The target was a transcriptional regulator of anaerobic benzoate catabolism from Bacillota, modelled as a short chain that may be one domain of the protein. The site was a largely helical surface with adjoining loops, and the binder was a nanobody (VHH).

Target sequence: MENNLDNSMILTLFGEQVKNFRTKQYLTQAELAEKSHLHRNSIVLIENGKQNPTLTLMYKLSFALNVKMKDLVDDL

Starting nanobody: EVQLVESGGGVVQPGGSLRLSCVASRILSSSNQMAWYRQTPGNQRDWLATISGTGRTWYADSVKGRFTVSRDNAKNTVYLQMNSLRPEDTALYYCRDANYGYWGQGTLVTVSS

A model of the two together, with the target as the first chain:
């Protein structure tokens, strides 16, 4: 019961954090995709909580956003 | 195309309060993430606060505890409540829609004794 978060809520919260960091860095979704070597559609899906990122995808995002991986999951 | 209109700026004494509003031309929904920035002449815009579609908030250290961002989706409006204002808070304040990257025209806040 205490760990009742469903997968869609976790992905939504993660996507919101990615979008927050991207906004703080003044990046568009296209620019973040370029910096992280990901497709733009992947950025869109991740930020909207529609794609479960792999560990390596999270690492690419953290590097592109100039944050640590722990910052992407902070407050989850 | 999204149009954003900031308002509520003005002149206040140090220690005073102001509430800024940002009205969007499109309906704000759970997918819209909105942020507040400010800019002084000759400088980049500084991020201040973000509010997510689910209502989560993030604040820059410089304003944490003094500023509160909120939203009223029925009115397509995001607010920035600014308390304990200081002269260094004097700036042009902007809101931004994170999804589309549009900026408003800004509203001026002047904090002077």

The site took in helical target residues from Thr12 to Lys24, along with Gln29 and Asn48, and the loop residues Tyr26 to Thr28, Asp75 and Leu76. Numbering runs sequentially along each chain and follows no antibody scheme. Each round made one change to the parent sequence, meaning the best design up to that point. All structures and binding effects here were computed, and only experiments could confirm them.

## Round 1: G53W

G53W, in the nanobody's CDR2, underperformed the starting sequence in silico. It put the largest side chain where there had been none. Neither design could be placed on the target with confidence, so no contact could account for the difference.

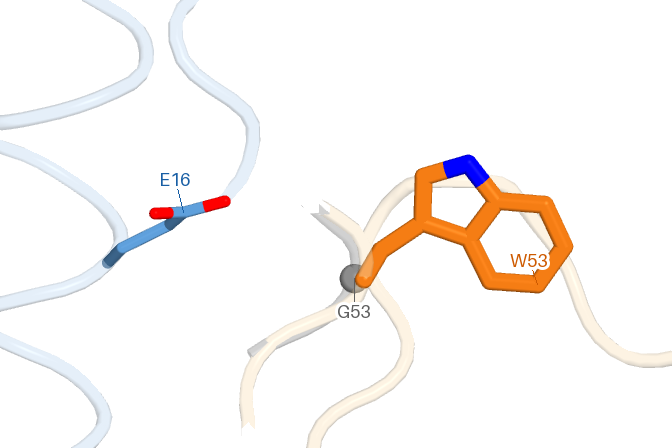
G53W near target Glu16, with the old side chain in gray, the new one in orange and target residues in blue. Throughout, dashed lines are the polar contacts of just the one model drawn; the text goes by what most predictions agree on, which may be fewer bonds.

## Round 2: Q33W

With Q33W in CDR1, predicted affinity was lower. A flexible polar amide gave way to a rigid indole ring, but the binding pose was uncertain before and after, leaving the cause open.

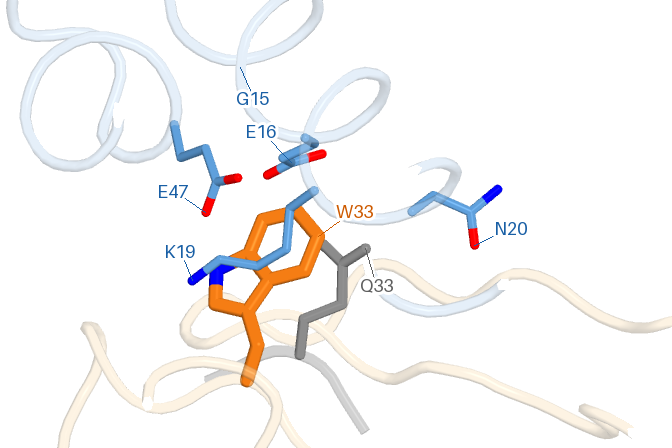
Q33W with target Glu16, Lys19 and Asn20 among the surrounding residues.

## Round 3: Q33Y

Q33Y was predicted to bind more weakly than the parent sequence. Tyrosine offered a smaller ring than tryptophan and a hydroxyl for hydrogen bonding, yet it too produced no reliable pose to interpret.

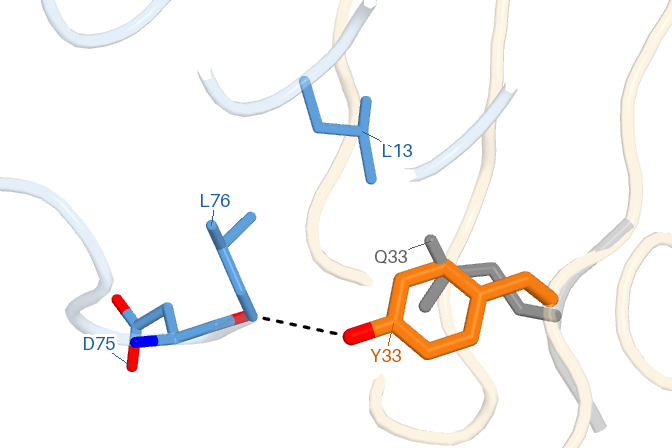
Q33Y with target Leu13, Asp75 and Leu76, the old binder overlaid on the new pose.

## Round 4: W58Q

W58Q, in CDR2, was predicted to destabilize the complex. The change exchanged a broad aromatic surface for a polar side chain. With both poses unresolved, the loss could not be tied to any target residue.

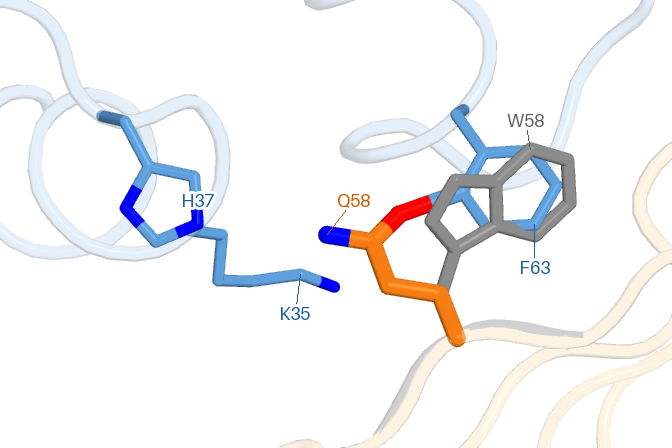
W58Q with target Lys35, His37 and Phe63, the old binder overlaid on the new pose.

## Round 5: W58F

The more conservative W58F also underperformed in silico. Phenylalanine kept an aromatic ring but lacked the size and the NH donor of the indole. Those features may have mattered for both replacements, although the pose was still too uncertain to tell.

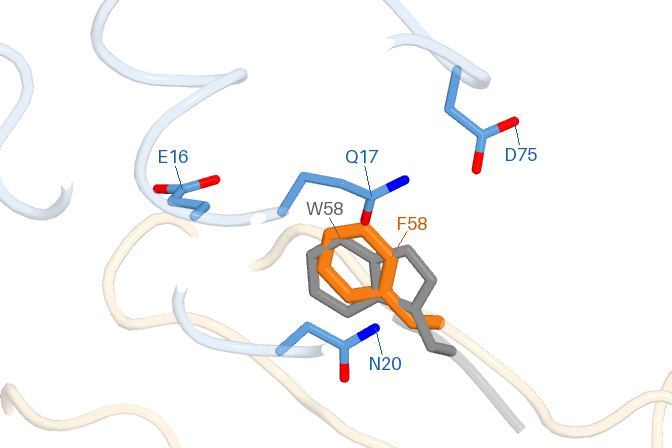
W58F with target Glu16, Gln17, Asn20 and Asp75.

## Round 6: Y100D

Y100D, in CDR3, outperformed the starting sequence in silico and became the new parent. The nanobody now took up a defined pose, although Asp100 itself made no persistent contact with the target. A small acidic residue may have suited the loop's shape, or the charge of a site containing target Lys19 and Arg22, but direct contacts did not explain the gain.

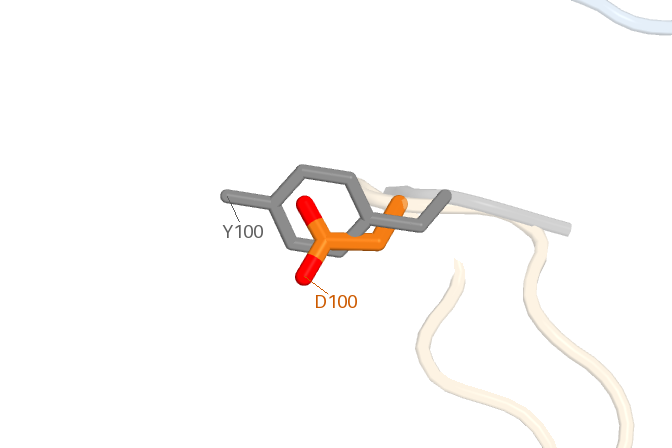
Y100D, with no target residue near enough to be drawn.

## Round 7: S52G

For S52G in CDR2, predicted affinity was much lower than for the Y100D parent. Binder Ser52 had hydrogen-bonded to target Glu16 and rested against it. Glycine removed the hydroxyl, a good partner for a carboxylate, and the pose became uncertain, suggesting that this small polar contact helped anchor the loop.

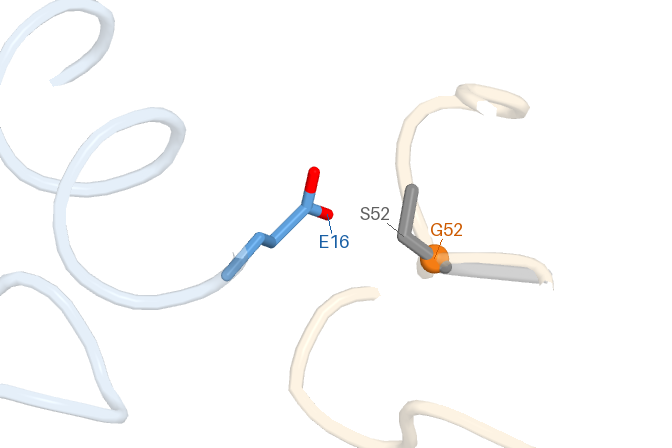
S52G beside target Glu16.

## Round 8: R56L

R56L, also in CDR2, was predicted to destabilize the complex severely. Binder Arg56 had formed a salt bridge with target Glu16, lain against Leu13 and hydrogen-bonded to the Leu13 backbone. Leucine could supply hydrophobic surface but neither the charge nor the donors, which probably explains why no dependable pose remained.

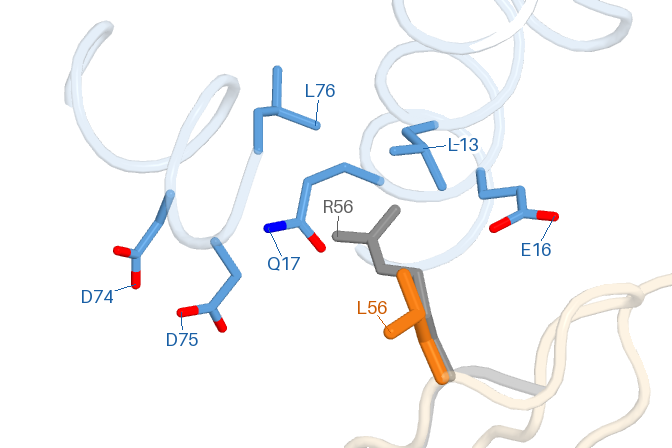
R56L with target Leu13, Glu16 and Gln17, the variant overlaid on the earlier pose.

## Round 9: N99L

N99L, in CDR3, was predicted to bind far more weakly. Binder Asn99 had made a hydrogen bond to target Lys19, and the variant had no well-defined pose. Leucine is similar in size to asparagine, so the missing polar group was a likelier cause than crowding.

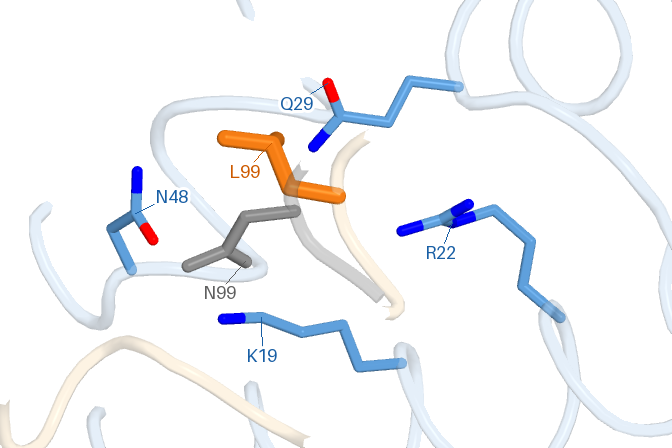
N99L with target Lys19, Arg22, Gln29 and Asn48.

## Round 10: T50D

T50D, in CDR2, was predicted to stabilize the complex and was carried forward with Y100D. Binder Thr50 had packed against target Asn20 and hydrogen-bonded to it. Asp50 kept both interactions and added a hydrogen bond to Thr23. A carboxylate can accept bonds from an amide and a hydroxyl at once, which plausibly suited these residues one helical turn apart.

Elsewhere, binder Arg56 gained a hydrogen bond to target Gln17, and Asn99 gained one to Gln29. Binder Trp58 lost its packing against Gln17, as did Ala98 against Lys19.

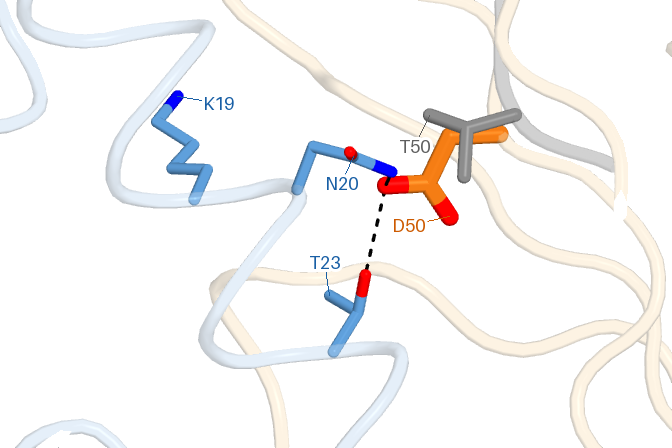
T50D with target Lys19, Asn20 and Thr23.

## Round 11: Q33Y

On the T50D/Y100D parent, Q33Y underperformed by a wide margin in silico. This time the original contacts could be read: binder Gln33 had hydrogen-bonded to the backbone of target Glu16 and lain against Lys19. With tyrosine, the pose was no longer reliable. A rigid ring probably could not reach the helix backbone as the slender amide had.

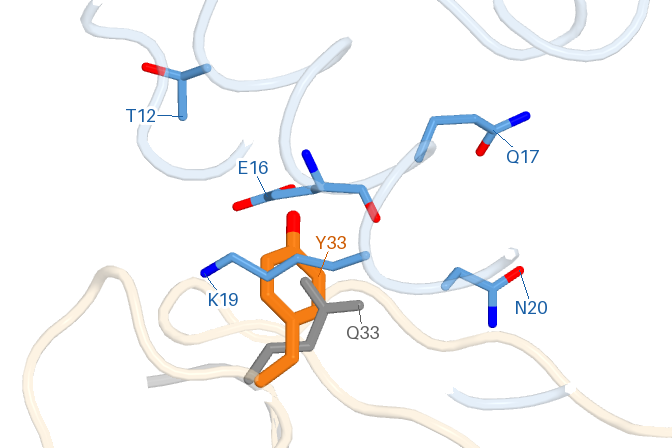
Q33Y with target Glu16, Lys19 and Asn20, the variant overlaid on the earlier pose.

## Round 12: S31F

Predicted affinity was higher with S31F in CDR1, and the change joined the parent sequence. The backbone of binder Ser31 had hydrogen-bonded to target Lys19, whereas Phe31 had no lasting contact with the target. The contacts therefore did not explain the improvement, and an effect on the conformation of CDR1 was only a possibility.

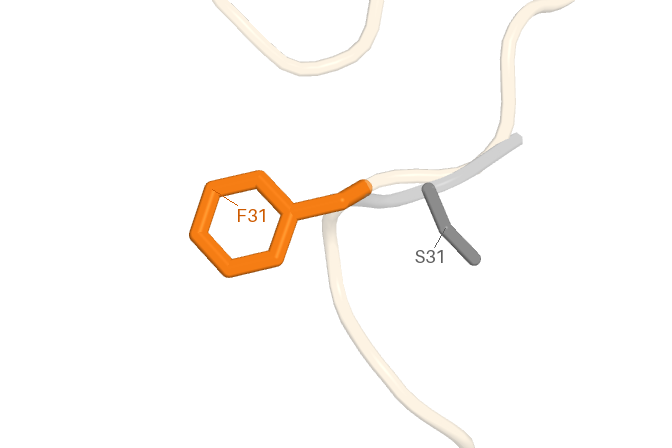
S31F, with no target residue within drawing distance.

## Round 13: Q33Y

Q33Y, now on the S31F/T50D/Y100D parent, was predicted to bind much more weakly. In this parent Gln33 had packed against both Glu16 and Lys19 of the target while bonding to the Glu16 backbone. Tyrosine again left the pose unresolved, so the nearby Phe31 had not made the position tolerant of a ring.

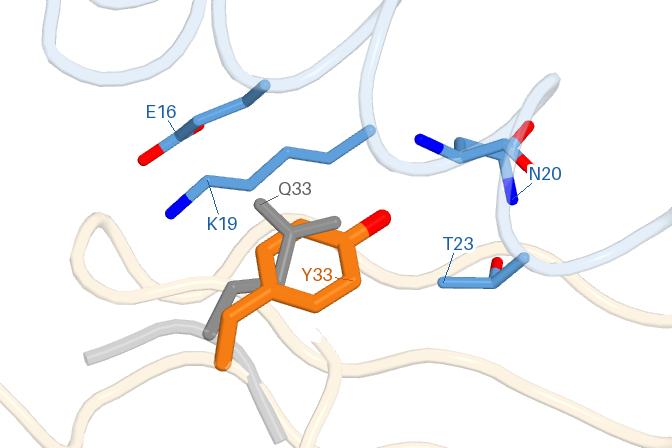
Q33Y with target Glu16, Lys19, Asn20 and Thr23.

## Round 14: T57L

T57L, in CDR2, was predicted to bind more tightly and was kept, giving the parent S31F/T50D/T57L/Y100D. Neither threonine nor leucine touched the target consistently. The position lay between binder Arg56 and Trp58, so leucine may have helped to position those neighbours, though the contacts gave no evidence for this.

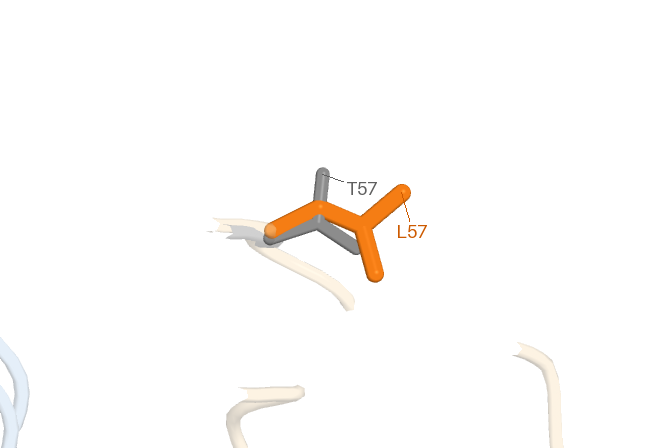
T57L, with no target residue close enough to appear.

## Round 15: Q33I

Q33I lowered predicted affinity sharply. In place of the Gln33 hydrogen bond to the target's Glu16 backbone and its packing on Lys19, there was no trustworthy pose. Isoleucine is not aromatic, so ring bulk alone could not be the issue at this position. What tryptophan, tyrosine and isoleucine all lacked was a flexible arm ending in an amide, which was probably the requirement.

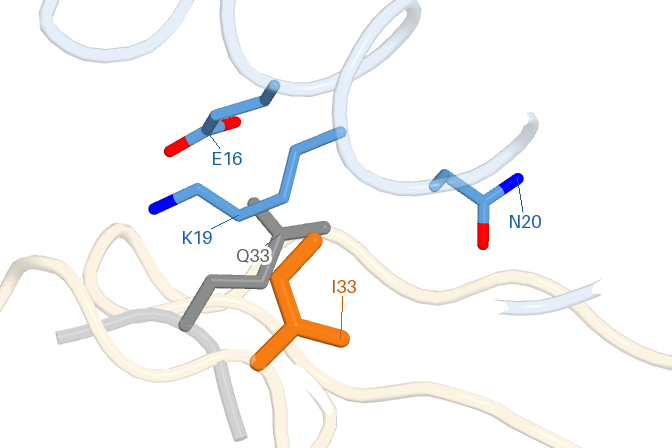
Q33I with target Glu16, Lys19 and Asn20.

## Round 16: S52R

S52R was predicted to destabilize the complex strongly. Arginine could in principle have paired with target Glu16, but the serine's hydrogen bond and packing there gave way to an uncertain pose. Binder Arg56 already served that carboxylate, and there may have been no room for another long side chain. Together with S52G, this suggested that the position needed to be both small and polar.

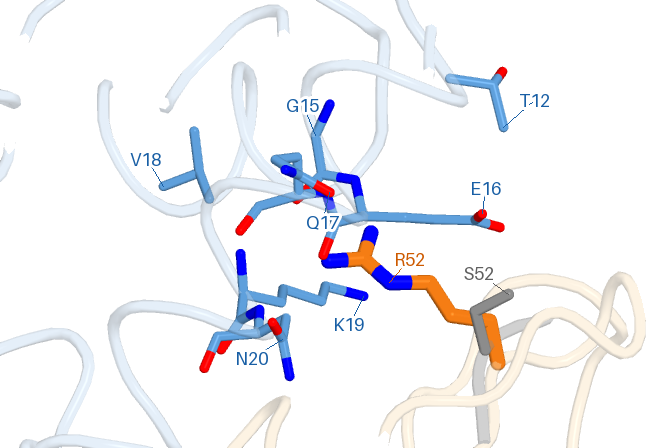
S52R with target Glu16 and its neighbours from Thr12 to Asn20, the variant overlaid on the earlier pose.

## Round 17: G53I

G53I greatly underperformed the parent sequence in silico. A pose was retained, and Ile53 only grazed target Glu16, as Gly53 had. The differences lay elsewhere: binder Arg45 and Trp103 lost their packing against target Tyr26, Trp47 gained packing there, and Trp58 gained a hydrogen bond to Gln17. Given that G53W had also fared worse, the CDR2 turn may have needed the compactness or backbone freedom of glycine.

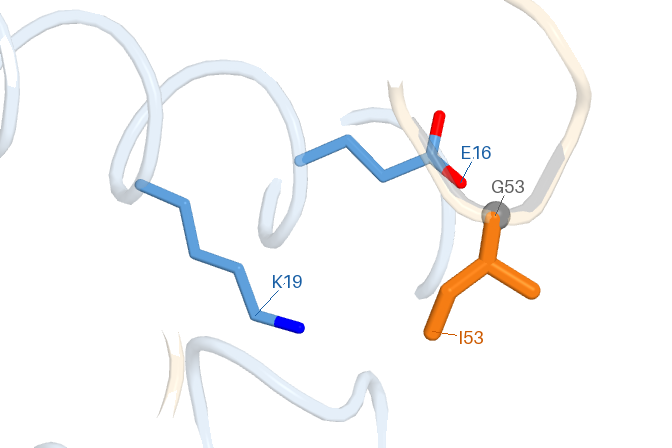
G53I with target Glu16 and Lys19.

## Round 18: N99K

With N99K, predicted affinity was far lower. The neutral amide that had hydrogen-bonded to target Lys19 became a positively charged amine, and the nanobody could no longer be placed reliably. Charge repulsion may have contributed, but the simplest reading of both N99K and N99L was that neither side chain could accept a hydrogen bond from Lys19.

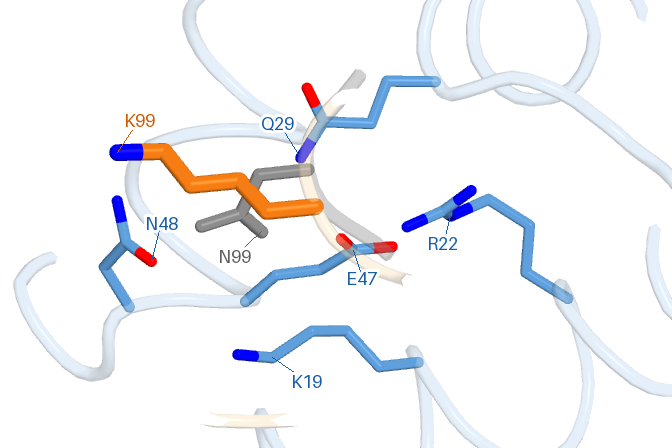
N99K with target Lys19, Arg22, Gln29, Glu47 and Asn48.

## Round 19: A98P

A98P, in CDR3, was predicted to bind far more weakly than the parent sequence. Binder Ala98 had made a backbone hydrogen bond to target Arg22. Pro98 lost it and packed against Lys19 and Thr23 instead, while binder Gln33 lost its bond to the Glu16 backbone.

The framework contacts shifted too. Binder Arg45 and Trp47 gained backbone hydrogen bonds to target Tyr26, but Arg45 stopped packing against it, and Trp47 moved its packing from Thr23 to Tyr26. Proline restricts the backbone and has no NH, so it probably reshaped CDR3 at a cost the new contacts could not repay.

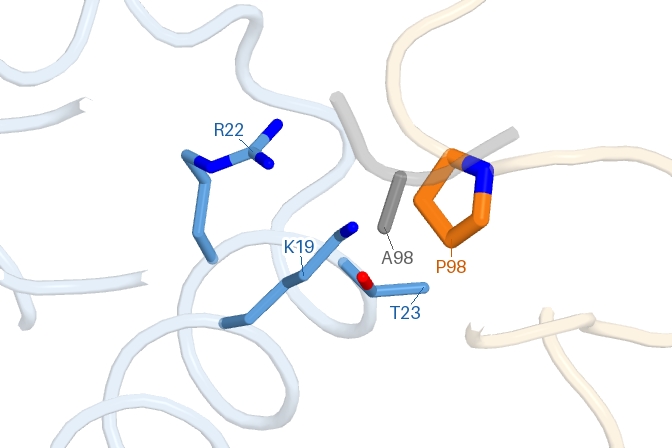
A98P with target Lys19, Arg22 and Thr23.

## The resulting design

The best design overall was S31F/T50D/T57L/Y100D, from round 14. It far outperformed the starting nanobody in silico, and its interface was predicted with moderate confidence.

Final nanobody: EVQLVESGGGVVQPGGSLRLSCVASRILSSFNQMAWYRQTPGNQRDWLADISGTGRLWYADSVKGRFTVSRDNAKNTVYLQMNSLRPEDTALYYCRDANDGYWGQGTLVTVSS

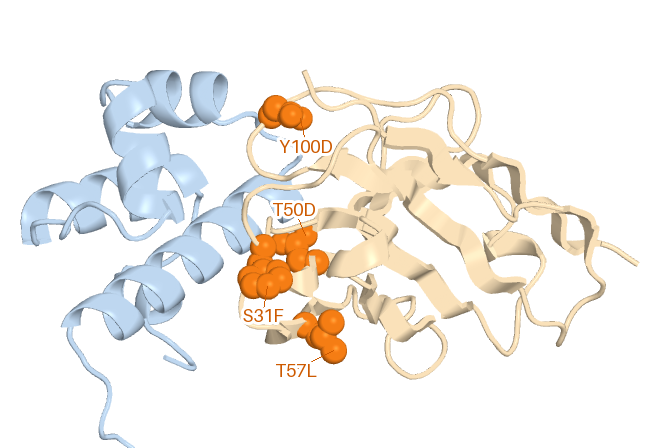
The whole final complex, with the target in pale blue, the binder in pale orange and the side chains that differ from the start as orange spheres.

## What the predictions favored

The predictions favored a polar network along the target helix, supplied largely by CDR2. Target Glu16 was its centre, taking hydrogen bonds from the small hydroxyl residues Ser52 and Thr54, a salt bridge from Arg56 and a backbone hydrogen bond from the flexible amide of Gln33. Binder Arg56 also reached Leu13 and Gln17. Further along, the short carboxylate of Asp50 linked target Asn20 and Thr23, while the indole of Trp58 covered Glu16 and Asn20 and hydrogen-bonded to the latter. In CDR3, Asn99 provided a neutral acceptor for target Lys19, and the Ala98 backbone bonded to Arg22.

Much of the remaining packing came from the framework. Binder Tyr37, Arg45 and Trp103 lay against target Tyr26, while Ala35 of CDR1, Tyr37 and Trp47 met Thr23, with Trp47 extending to Lys24. These positions and Thr54 were never varied, so their importance rested on the modelled contacts alone.

The predictions disfavored aromatic or aliphatic replacements for Gln33, glycine or arginine at 52, bulk at Gly53, leucine at 56, leucine or lysine at 99, and proline at 98. Replacing Trp58 was also unfavorable, though it was tried only before a pose emerged. They favored keeping the existing hydrogen-bonding side chains, extending the network with Asp50, and including Phe31, Leu57 and Asp100, whose computed benefits came without any steady contact with the target.